Student: The target is a bacterial DUF1841 family protein: MSDSKKRNPQKPYKGVSSALVEGEHSPALQAVLLEAVDNQIAHLNPPEVKATFDRLRSEGFSEEDARRLIGAILVSEVFDILKNDEPYNEARYVAALNRLPKMPWD

The binder is an antibody Fv, with heavy (HC) and light (LC) chains numbered sequentially: VH: QVQLVQSGAEVKKPGASVKVSCKASGYTFTDYAMNWVRQATGQGLEWMGGMFIALEIIGYAQKFQGRVTMTTNTAISTAYMELSSLRSEDTAVYYCVRPDKPSSFFLSGDFSDPWGQGTLVTVSS VL: QSVLTQPPSASGTPGQRVTISCSGSSSNIGRFGVSWYQQLPGTAPKLLIYSNNKRHSGVPDRFSGSKSGTSASLAIGGLQSEDEADYYCAAGDNDLSTPYVFGGGTRLTVL

This is the structural model for those sequences.
């Protein structure tokens, strides 16, 4: 199970982003990000999130593990937005989802 | 010209709910977060929560957790804040405000564009 | 600590220099940049100062900001009657329950 230190530090960002920079897993931040995954699934935003969730479930991942895998991709996208000072890139997000369970850093 | 236009004033009874809208123009709505800040009469500013719209990441101030819901309709570039179980101390002007950068999360100290004009919500019996 | 402390009021006469203090903690002002907002009666707040000491576009240079440790200060030189307003400091905060905090506000009266 990964309480891993594999994330690179980021410059401090005001408020919530400061927790992202300092590490992987304040429980409050993890809850916010997993809730975002649930919202994306429920609202089909983008539809590929639910499709990926269903695919991972059919491949034998538990509901919790499927949510956490998608959550890791979400964190990676937030990280890129903050690092590059750029808007959300849906195409990049979808591409990373489609490669799951292979992670972007693999 | 960034512009945020809010729905009109509301009068509510204790225990009711209110839903305030905030229509954005002059920019790509989903590229930025949206925040809600309130100000009770003669009192200071209080951050209520915010939403990173494109990714649907929502954070609420702990004081409002369980009573506040922030949603959007991206087709019409509109954000909503709904506050339930209203009490007299919820009487305030409610503002929507956008951070100045797409990379900004919920925050921050850089609300350089004009804020929404404010929506007065009065809660009285 | 998520709430920034400001004096509730300040006053000066035209032409004077007035300072407004803002006291925070290591989780907010000690870690993040400080912003200052002006709120004229009946209007929404407007940004004056960001990143501790940078003026927003159109703000007269008689407004200046500074930060030392966990405290910040707004200075208004050459005080004018139109400066009568409420002033708020603000900062990010590493406390996830309230990631953005405002000061309680200072009402400036120009005598």
């Amino acid at each position: 199970m990964s309480d891993s230190k594999k994330r690179n530090p980021q410059k401090p960002y005001k408020g919530v982003s400061s927790a992202l920079v300092e590490g992987e897993h304040s429980p409050a931040l993890q809850a916010v990000l997993l809730e975002a995954v649930d919202n994306q699934i429920a609202h089909l935003n983008p539809p590929e999130v639910k499709a990926t969730f269903d695919r991972l479930r059919s491949e034998g991942f538990s509901e919790e593990d499927a949510r956490r895998l998608i959550g890791a991709i979400l964190v990676s996208e937030v990280f890129d937005i903050l690092k590059n000072d750029e808007p959300y890139n849906e195409a990049r997000y979808v591409a990373a989802l489609n490669r799951l369970p292979k992670m972007p850093w693999d | 010209q960034v512009q945020l236009v809010q729905s009109g004033a509301e009068v509510k009874k204790p225990g009711a709910s209110v839903k305030v809208s905030c229509k954005a123009s002059g920019y790509t709505f989903t590229d930025y977060a949206m925040n809600w800040v309130r100000q009770a009469t003669g009192q200071g500013l209080e951050w209520m929560g915010g939403m990173f719209i494109a990714l649907e990441i929502i954070g609420y101030a702990q004081k409002f957790q369980g009573r506040v819901t922030m949603t959007t309709n991206t087709a019409i570039s509109t954000a909503y804040m709904e506050l339930s179980s209203l009490r007299s101390e919820d009487t305030a002007v409610y503002y929507c405000v956008r951070p100045d950068k797409p990379s900004s999360f919920f925050l921050s100290g850089d609300f350089s564009d004009p804020w929404g004009q404010g929506t007065l919500v009065t809660v009285s019996s | 600590q998520s709430v920034l402390t400001q004096p509730p009021s300040a006053s000066g006469t035209p032409g004077q220099r007035v300072t407004i203090s803002c006291s925070g903690s290591s989780s907010n002002i000690g870690r993040f940049g400080v912003s200052w907002y002006q709120q004229l009666p009946g209007t929404a707040p407007k940004l004056l100062i960001y990143s501790n000491n940078k003026r927003h576009s159109g703000v007269p240079d008689r407004f200046s900001g500074s930060k030392s440790g966990t405290s910040a200060s707004l200075a208004i030189g050459g005080l004018q009657s139109e400066d009568e307003a409420d002033y708020y400091c603000a900062a990010g905060d590493n406390d996830l329950s309230t990631p953005y905090v405002f000061g309680g506000g200072t009402r400036l009266t120009v005598l």

Where does it sit?

Tutor: Across helices bearing Ala36, Gln40 and Leu74, and a loop from Asp85 to Tyr88. Residues without an HC or LC label are the target's. All structures and binding changes here are predictions, not measurements.

Student: HC Ile58 grazes Val32 and Asn39, while HC Ser103 hydrogen-bonds to Asp85. Do HC I58G and S103A push affinity up or down?

Tutor: Far down, by prediction, with no reliable pose. Losing the hydroxyl and loosening the loop with glycine could both contribute.

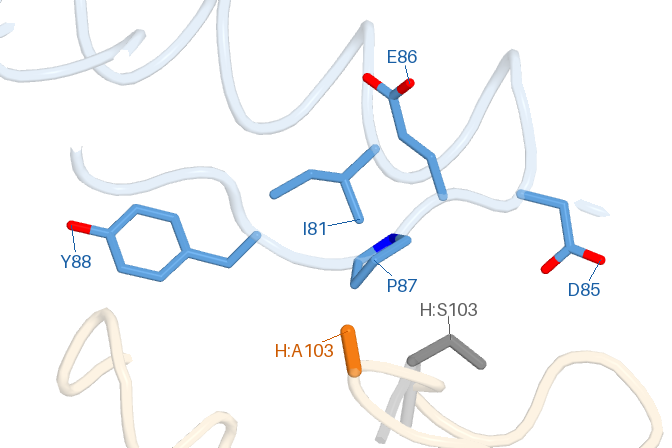
HC S103A near Asp85, with the old side chain gray, the new one orange and target residues blue. These views use one predicted model apiece and draw its polar contacts as dashes; the discussion ignores those that don't recur across predictions.

Student: HC Ile57 packs against Ala36 and Leu74; LC Asn94 brushes Ser18 and Ala19. Do HC I57L and LC N94K reduce affinity?

Tutor: Yes, predicted affinity falls. HC Leu57 meets Val32, Leu33 and Ala36 but loses Leu74, so shape may matter here. LC Lys94 stays peripheral.

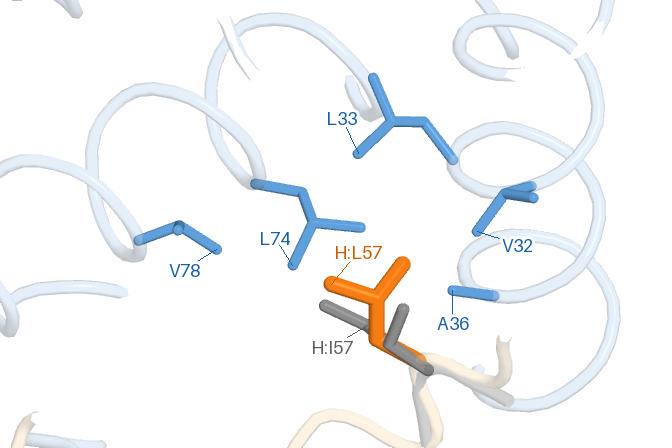
HC I57L among Val32, Leu33, Ala36 and Leu74.

Student: HC Leu55 contacts Leu74 and Tyr88, its backbone bonding to Gln40. Does HC L55I, with I57V next to Ala36 and Leu74, make the binder stick better?

Tutor: No, modelled binding is far worse, without a trustworthy pose. Moving one branch and shortening another side chain may spoil the fit around Leu74.

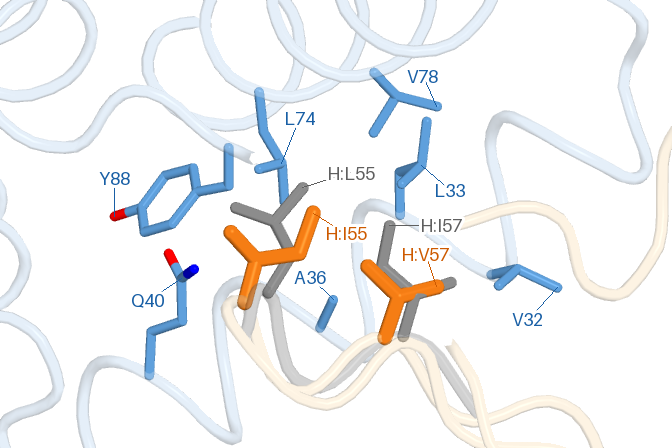
HC L55I and I57V near Ala36, Leu74 and Tyr88.

Student: HC Phe52 touches Ile81, HC Glu56 hydrogen-bonds to His43 and Asn45, and LC Asn94 skims Ser18. Which way do HC F52Y, HC E56I and LC N94D move affinity?

Tutor: Up, as computed, making this candidate the current lead. The pose shifts, and HC Tyr52 packs against Tyr88 and bonds to its backbone, a plausible benefit of the hydroxyl. HC Ile56 lies against Asn39 and His43, keeping a backbone bond to Asn39. LC Asp94 only grazes Gly15.

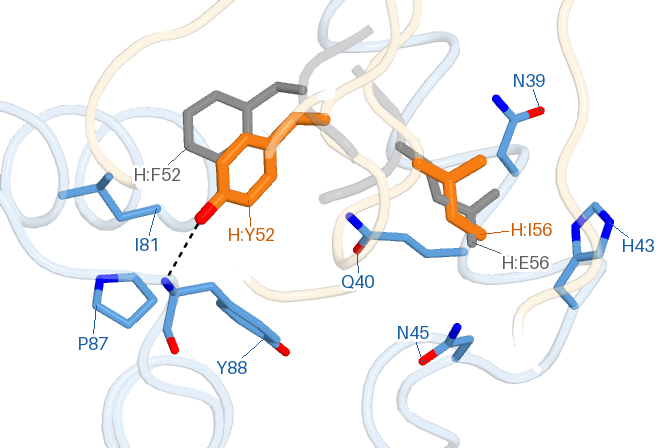
HC E56I and F52Y with Asn39, His43, Ile81 and Tyr88.

Student: HC Asp31 rests on Pro87, HC Tyr52 holds Tyr88, and HC Phe106 brushes Val32. Do HC D31V, Y52R and F106L weaken the current lead?

Tutor: Yes, expected affinity drops. HC Arg52 loses Tyr88, HC Val31 scarcely reaches Pro87, and HC Leu106 has no stable partner. Packing on Ile81 and Leu82 also thins as the pose moves, suggesting the rings helped seat the binder.

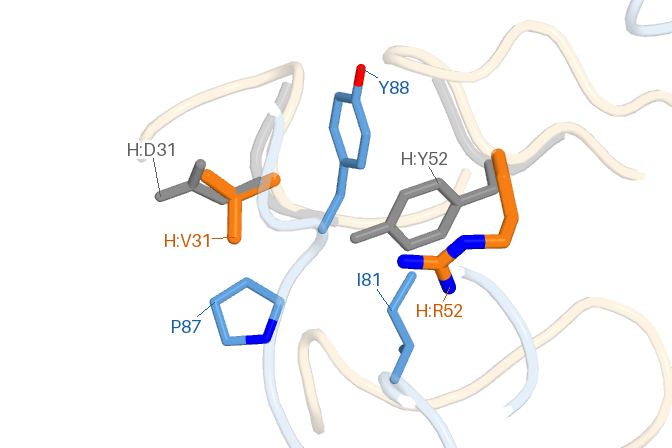
HC Y52R and D31V beside Ile81, Pro87 and Tyr88.

Student: HC Tyr52 bonds to Tyr88, HC Ile56 lies against Asn39 and His43, and HC Ser104 is free. Do HC Y52F, I56E and S104F improve binding?

Tutor: No, predicted binding worsens. HC Glu56 regains bonds to His43 and Asn45, and HC Phe104 reaches Leu82. That apparently cannot offset losing the bond to Tyr88 and, in the shifted pose, HC Ser103's bond to Asp85.

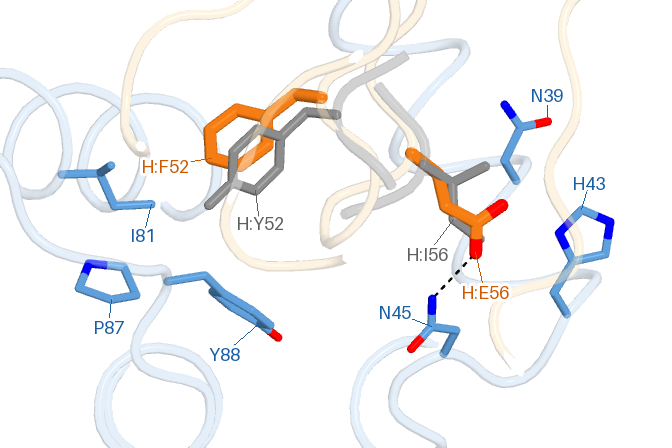
HC I56E and Y52F near His43, Asn45, Ile81 and Tyr88.

Student: HC Ala54 packs against Tyr88, and HC Leu107 grazes Val16 and Leu29. Up or down for HC A54G with L107K?

Tutor: Up in the predictions, so this becomes the current lead. HC Gly54 eases off Tyr88, while HC Lys107 meets Leu82, presumably through its hydrocarbon stem. The binder resettles, bringing HC Ile56 onto Gln40, HC Ile57 onto Leu74 and HC Phe106 onto Val78. That fit may explain the gain, though neither mutation is isolated.

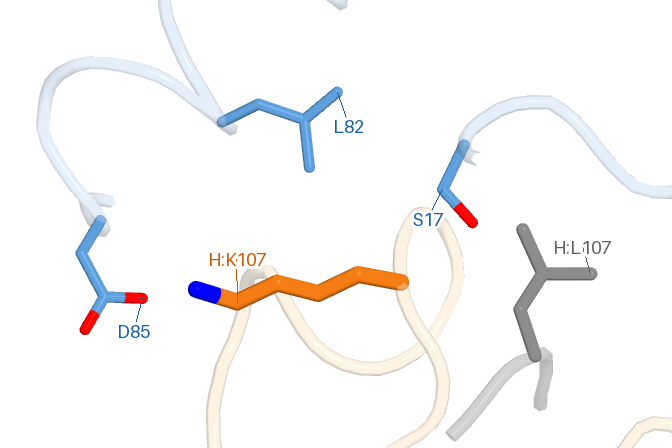
HC L107K near Ser17, Leu82 and Asp85, with the old binder overlaid on the new pose.

Student: HC Gly54 skims Tyr88, HC Ile56 covers Asn39, Gln40 and His43, and HC Lys107 touches Leu82. Do HC G54T, I56T and K107E lower affinity?

Tutor: Yes, computed affinity falls sharply, leaving no dependable pose. Crowding, lost packing or a negative charge near Asp85 could be responsible.

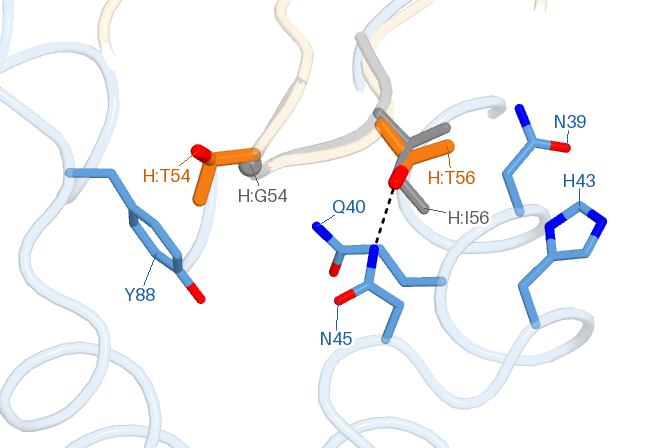
HC I56T and G54T with Asn39, Gln40, His43 and Tyr88.

Student: HC Gly54 barely meets Tyr88, HC Lys101 forms a salt bridge with Asp85, and HC Phe111 has no steady contact. Do HC G54A, K101R and F111L tighten binding?

Tutor: No, modelled binding weakens. HC Ala54 packs against Tyr88, HC Arg101 keeps the bridge, and HC Leu111 stays clear. These contacts don't explain the decline.

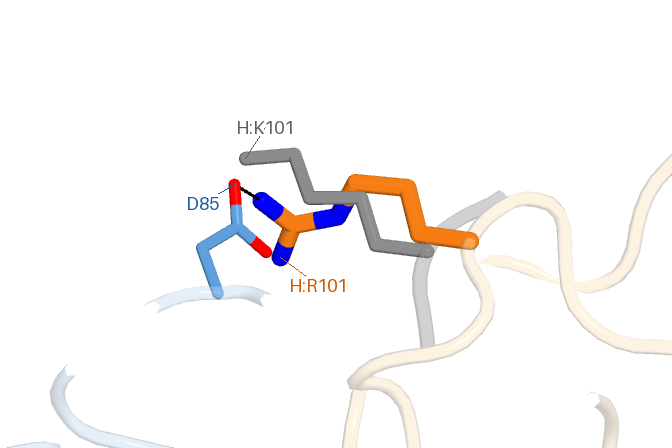
HC K101R beside Asp85.

Student: Neither HC Ser104 nor LC Thr98 steadily touches the target. Which way do HC S104D and LC T98N push affinity?

Tutor: Neither direction, the predictions suggest, so the current lead stays. Both replacements also lack lasting contacts, probably explaining the tolerance.

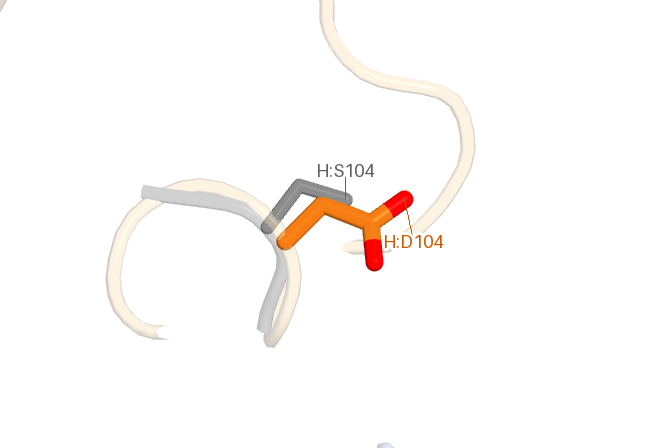
HC S104D, with no target residue close enough to draw.

Student: HC Tyr52 bonds to Tyr88's backbone, and HC Lys101 pairs with Asp85. Do HC Y52F and K101R cost affinity?

Tutor: Yes, a decrease is predicted. HC Phe52 packs against Ile81 and Tyr88 but cannot make the hydrogen bond, a likely cost. HC Arg101 retains the bridge, yet both candidates carrying it fare worse, so it may share the blame.

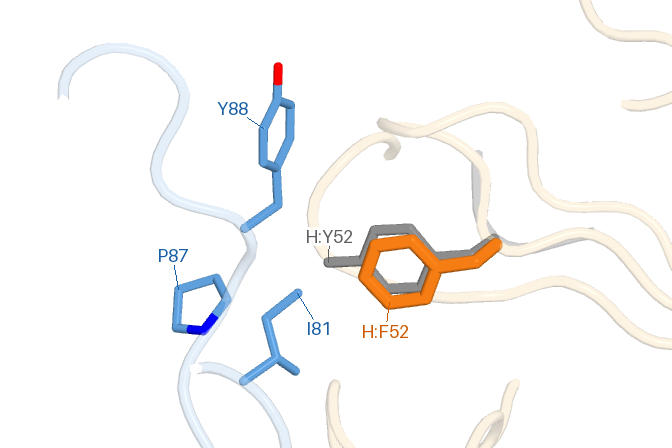
HC Y52F among Ile81, Pro87 and Tyr88.

Student: HC Tyr52 leans on Tyr88, while HC Ser103 touches Ile81 and bonds to Asp85. Do HC Y52A and S103T strengthen the grip?

Tutor: No, expected binding is much worse, and no convincing pose emerges. Alanine removes both ring and hydroxyl, while threonine's extra methyl may crowd the site.

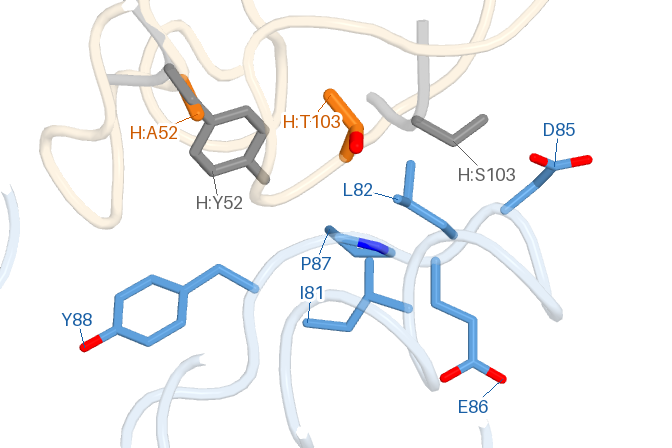
HC S103T and Y52A near Ile81, Asp85 and Tyr88.

Student: HC Ile56 spans Asn39, Gln40 and His43; HC Pro102 sits against Glu86 and Pro87. Do HC I56V and P102R raise or lower affinity?

Tutor: They lower predicted affinity greatly, and the pose is uncertain. Valine offers less packing surface, and losing proline may relax the loop.

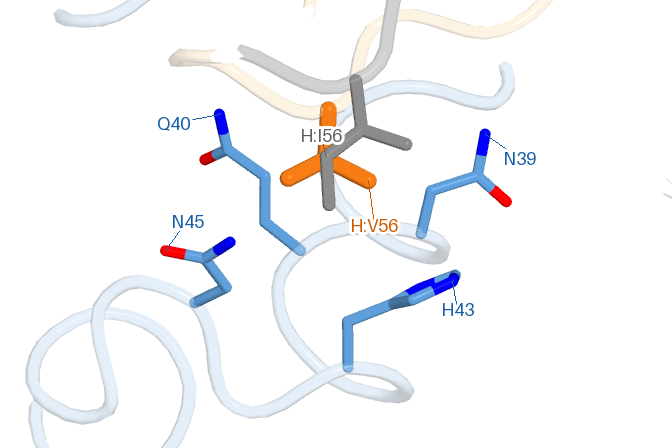
HC I56V beside Asn39, Gln40 and His43.

Student: HC Pro102 contacts Glu86 and Pro87, and LC Asp94 brushes Ser18. Do HC P102W and LC D94N reduce affinity?

Tutor: Yes, steeply in the modelling, with no reliable pose. I suspect the bulky tryptophan, since the LC position is peripheral.

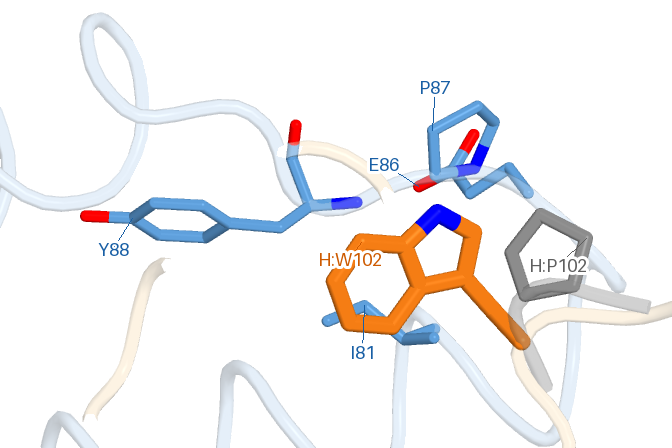
HC P102W near Glu86, Pro87 and Tyr88.

Student: HC Gly54 grazes Tyr88, HC Gly59 grazes Tyr13, and HC Pro102 rests on Glu86 and Pro87. Do HC G54H, G59R and P102R help it stick?

Tutor: No, computed binding is far worse. HC His54 meets Tyr88, HC Arg59 skims Val32, and HC Arg102 still touches Glu86 and Pro87. But the pose shifts, separating HC Tyr52 from Tyr88 and HC Asp31 from Pro87, perhaps because of the added bulk.

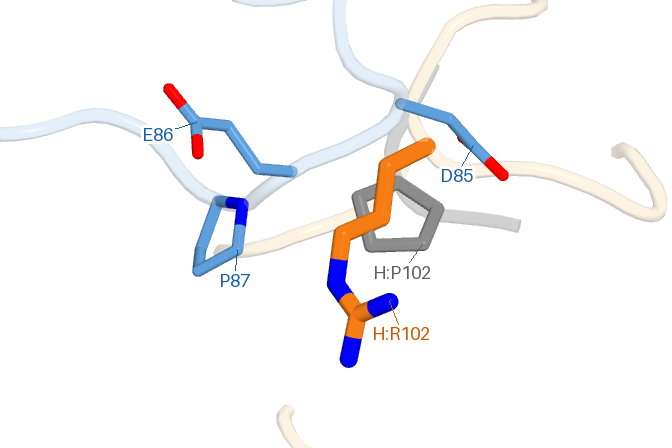
HC P102R with Asp85, Glu86 and Pro87.

Student: Which design is best overall?

Tutor: The one carrying HC F52Y, A54G, E56I and L107K with LC N94D, predicted to bind far better than the start: VH: QVQLVQSGAEVKKPGASVKVSCKASGYTFTDYAMNWVRQATGQGLEWMGGMYIGLIIIGYAQKFQGRVTMTTNTAISTAYMELSSLRSEDTAVYYCVRPDKPSSFFKSGDFSDPWGQGTLVTVSS VL: QSVLTQPPSASGTPGQRVTISCSGSSSNIGRFGVSWYQQLPGTAPKLLIYSNNKRHSGVPDRFSGSKSGTSASLAIGGLQSEDEADYYCAAGDDDLSTPYVFGGGTRLTVL

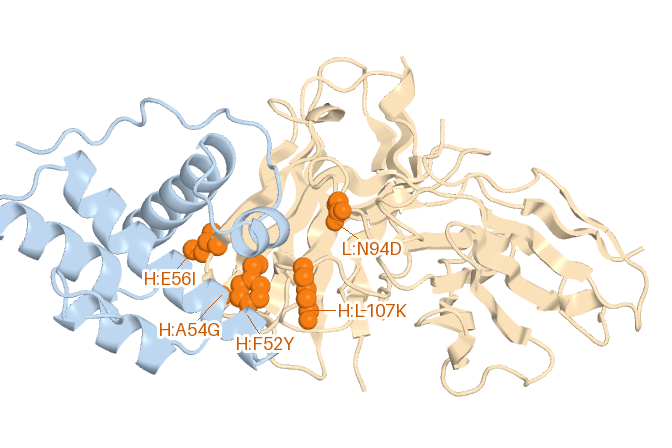
The final complex, with the target pale blue, the binder pale orange and changed side chains as orange spheres.

Student: What does this target want from a binder?

Tutor: The predictions favor hydrophobic packing on its helices: HC Leu55 and Ile57 on Leu74, HC Ile56 along Asn39, Gln40 and His43, and HC Phe106 and the stem of HC Lys107 around Leu82. At the target's loop, they favor HC Tyr52's ring and hydroxyl for Tyr88, compact HC Pro102 against Pro87, and HC Lys101's charge and HC Ser103's hydroxyl for Asp85, with tiny HC Gly54 leaving room.

Because the mutations come in groups, individual roles remain inferences. Still, the predictions argue against bulk at HC 54 or 102, reshaping the side chains at HC 55 to 57, and giving up the hydrogen bonds to Asp85 and Tyr88.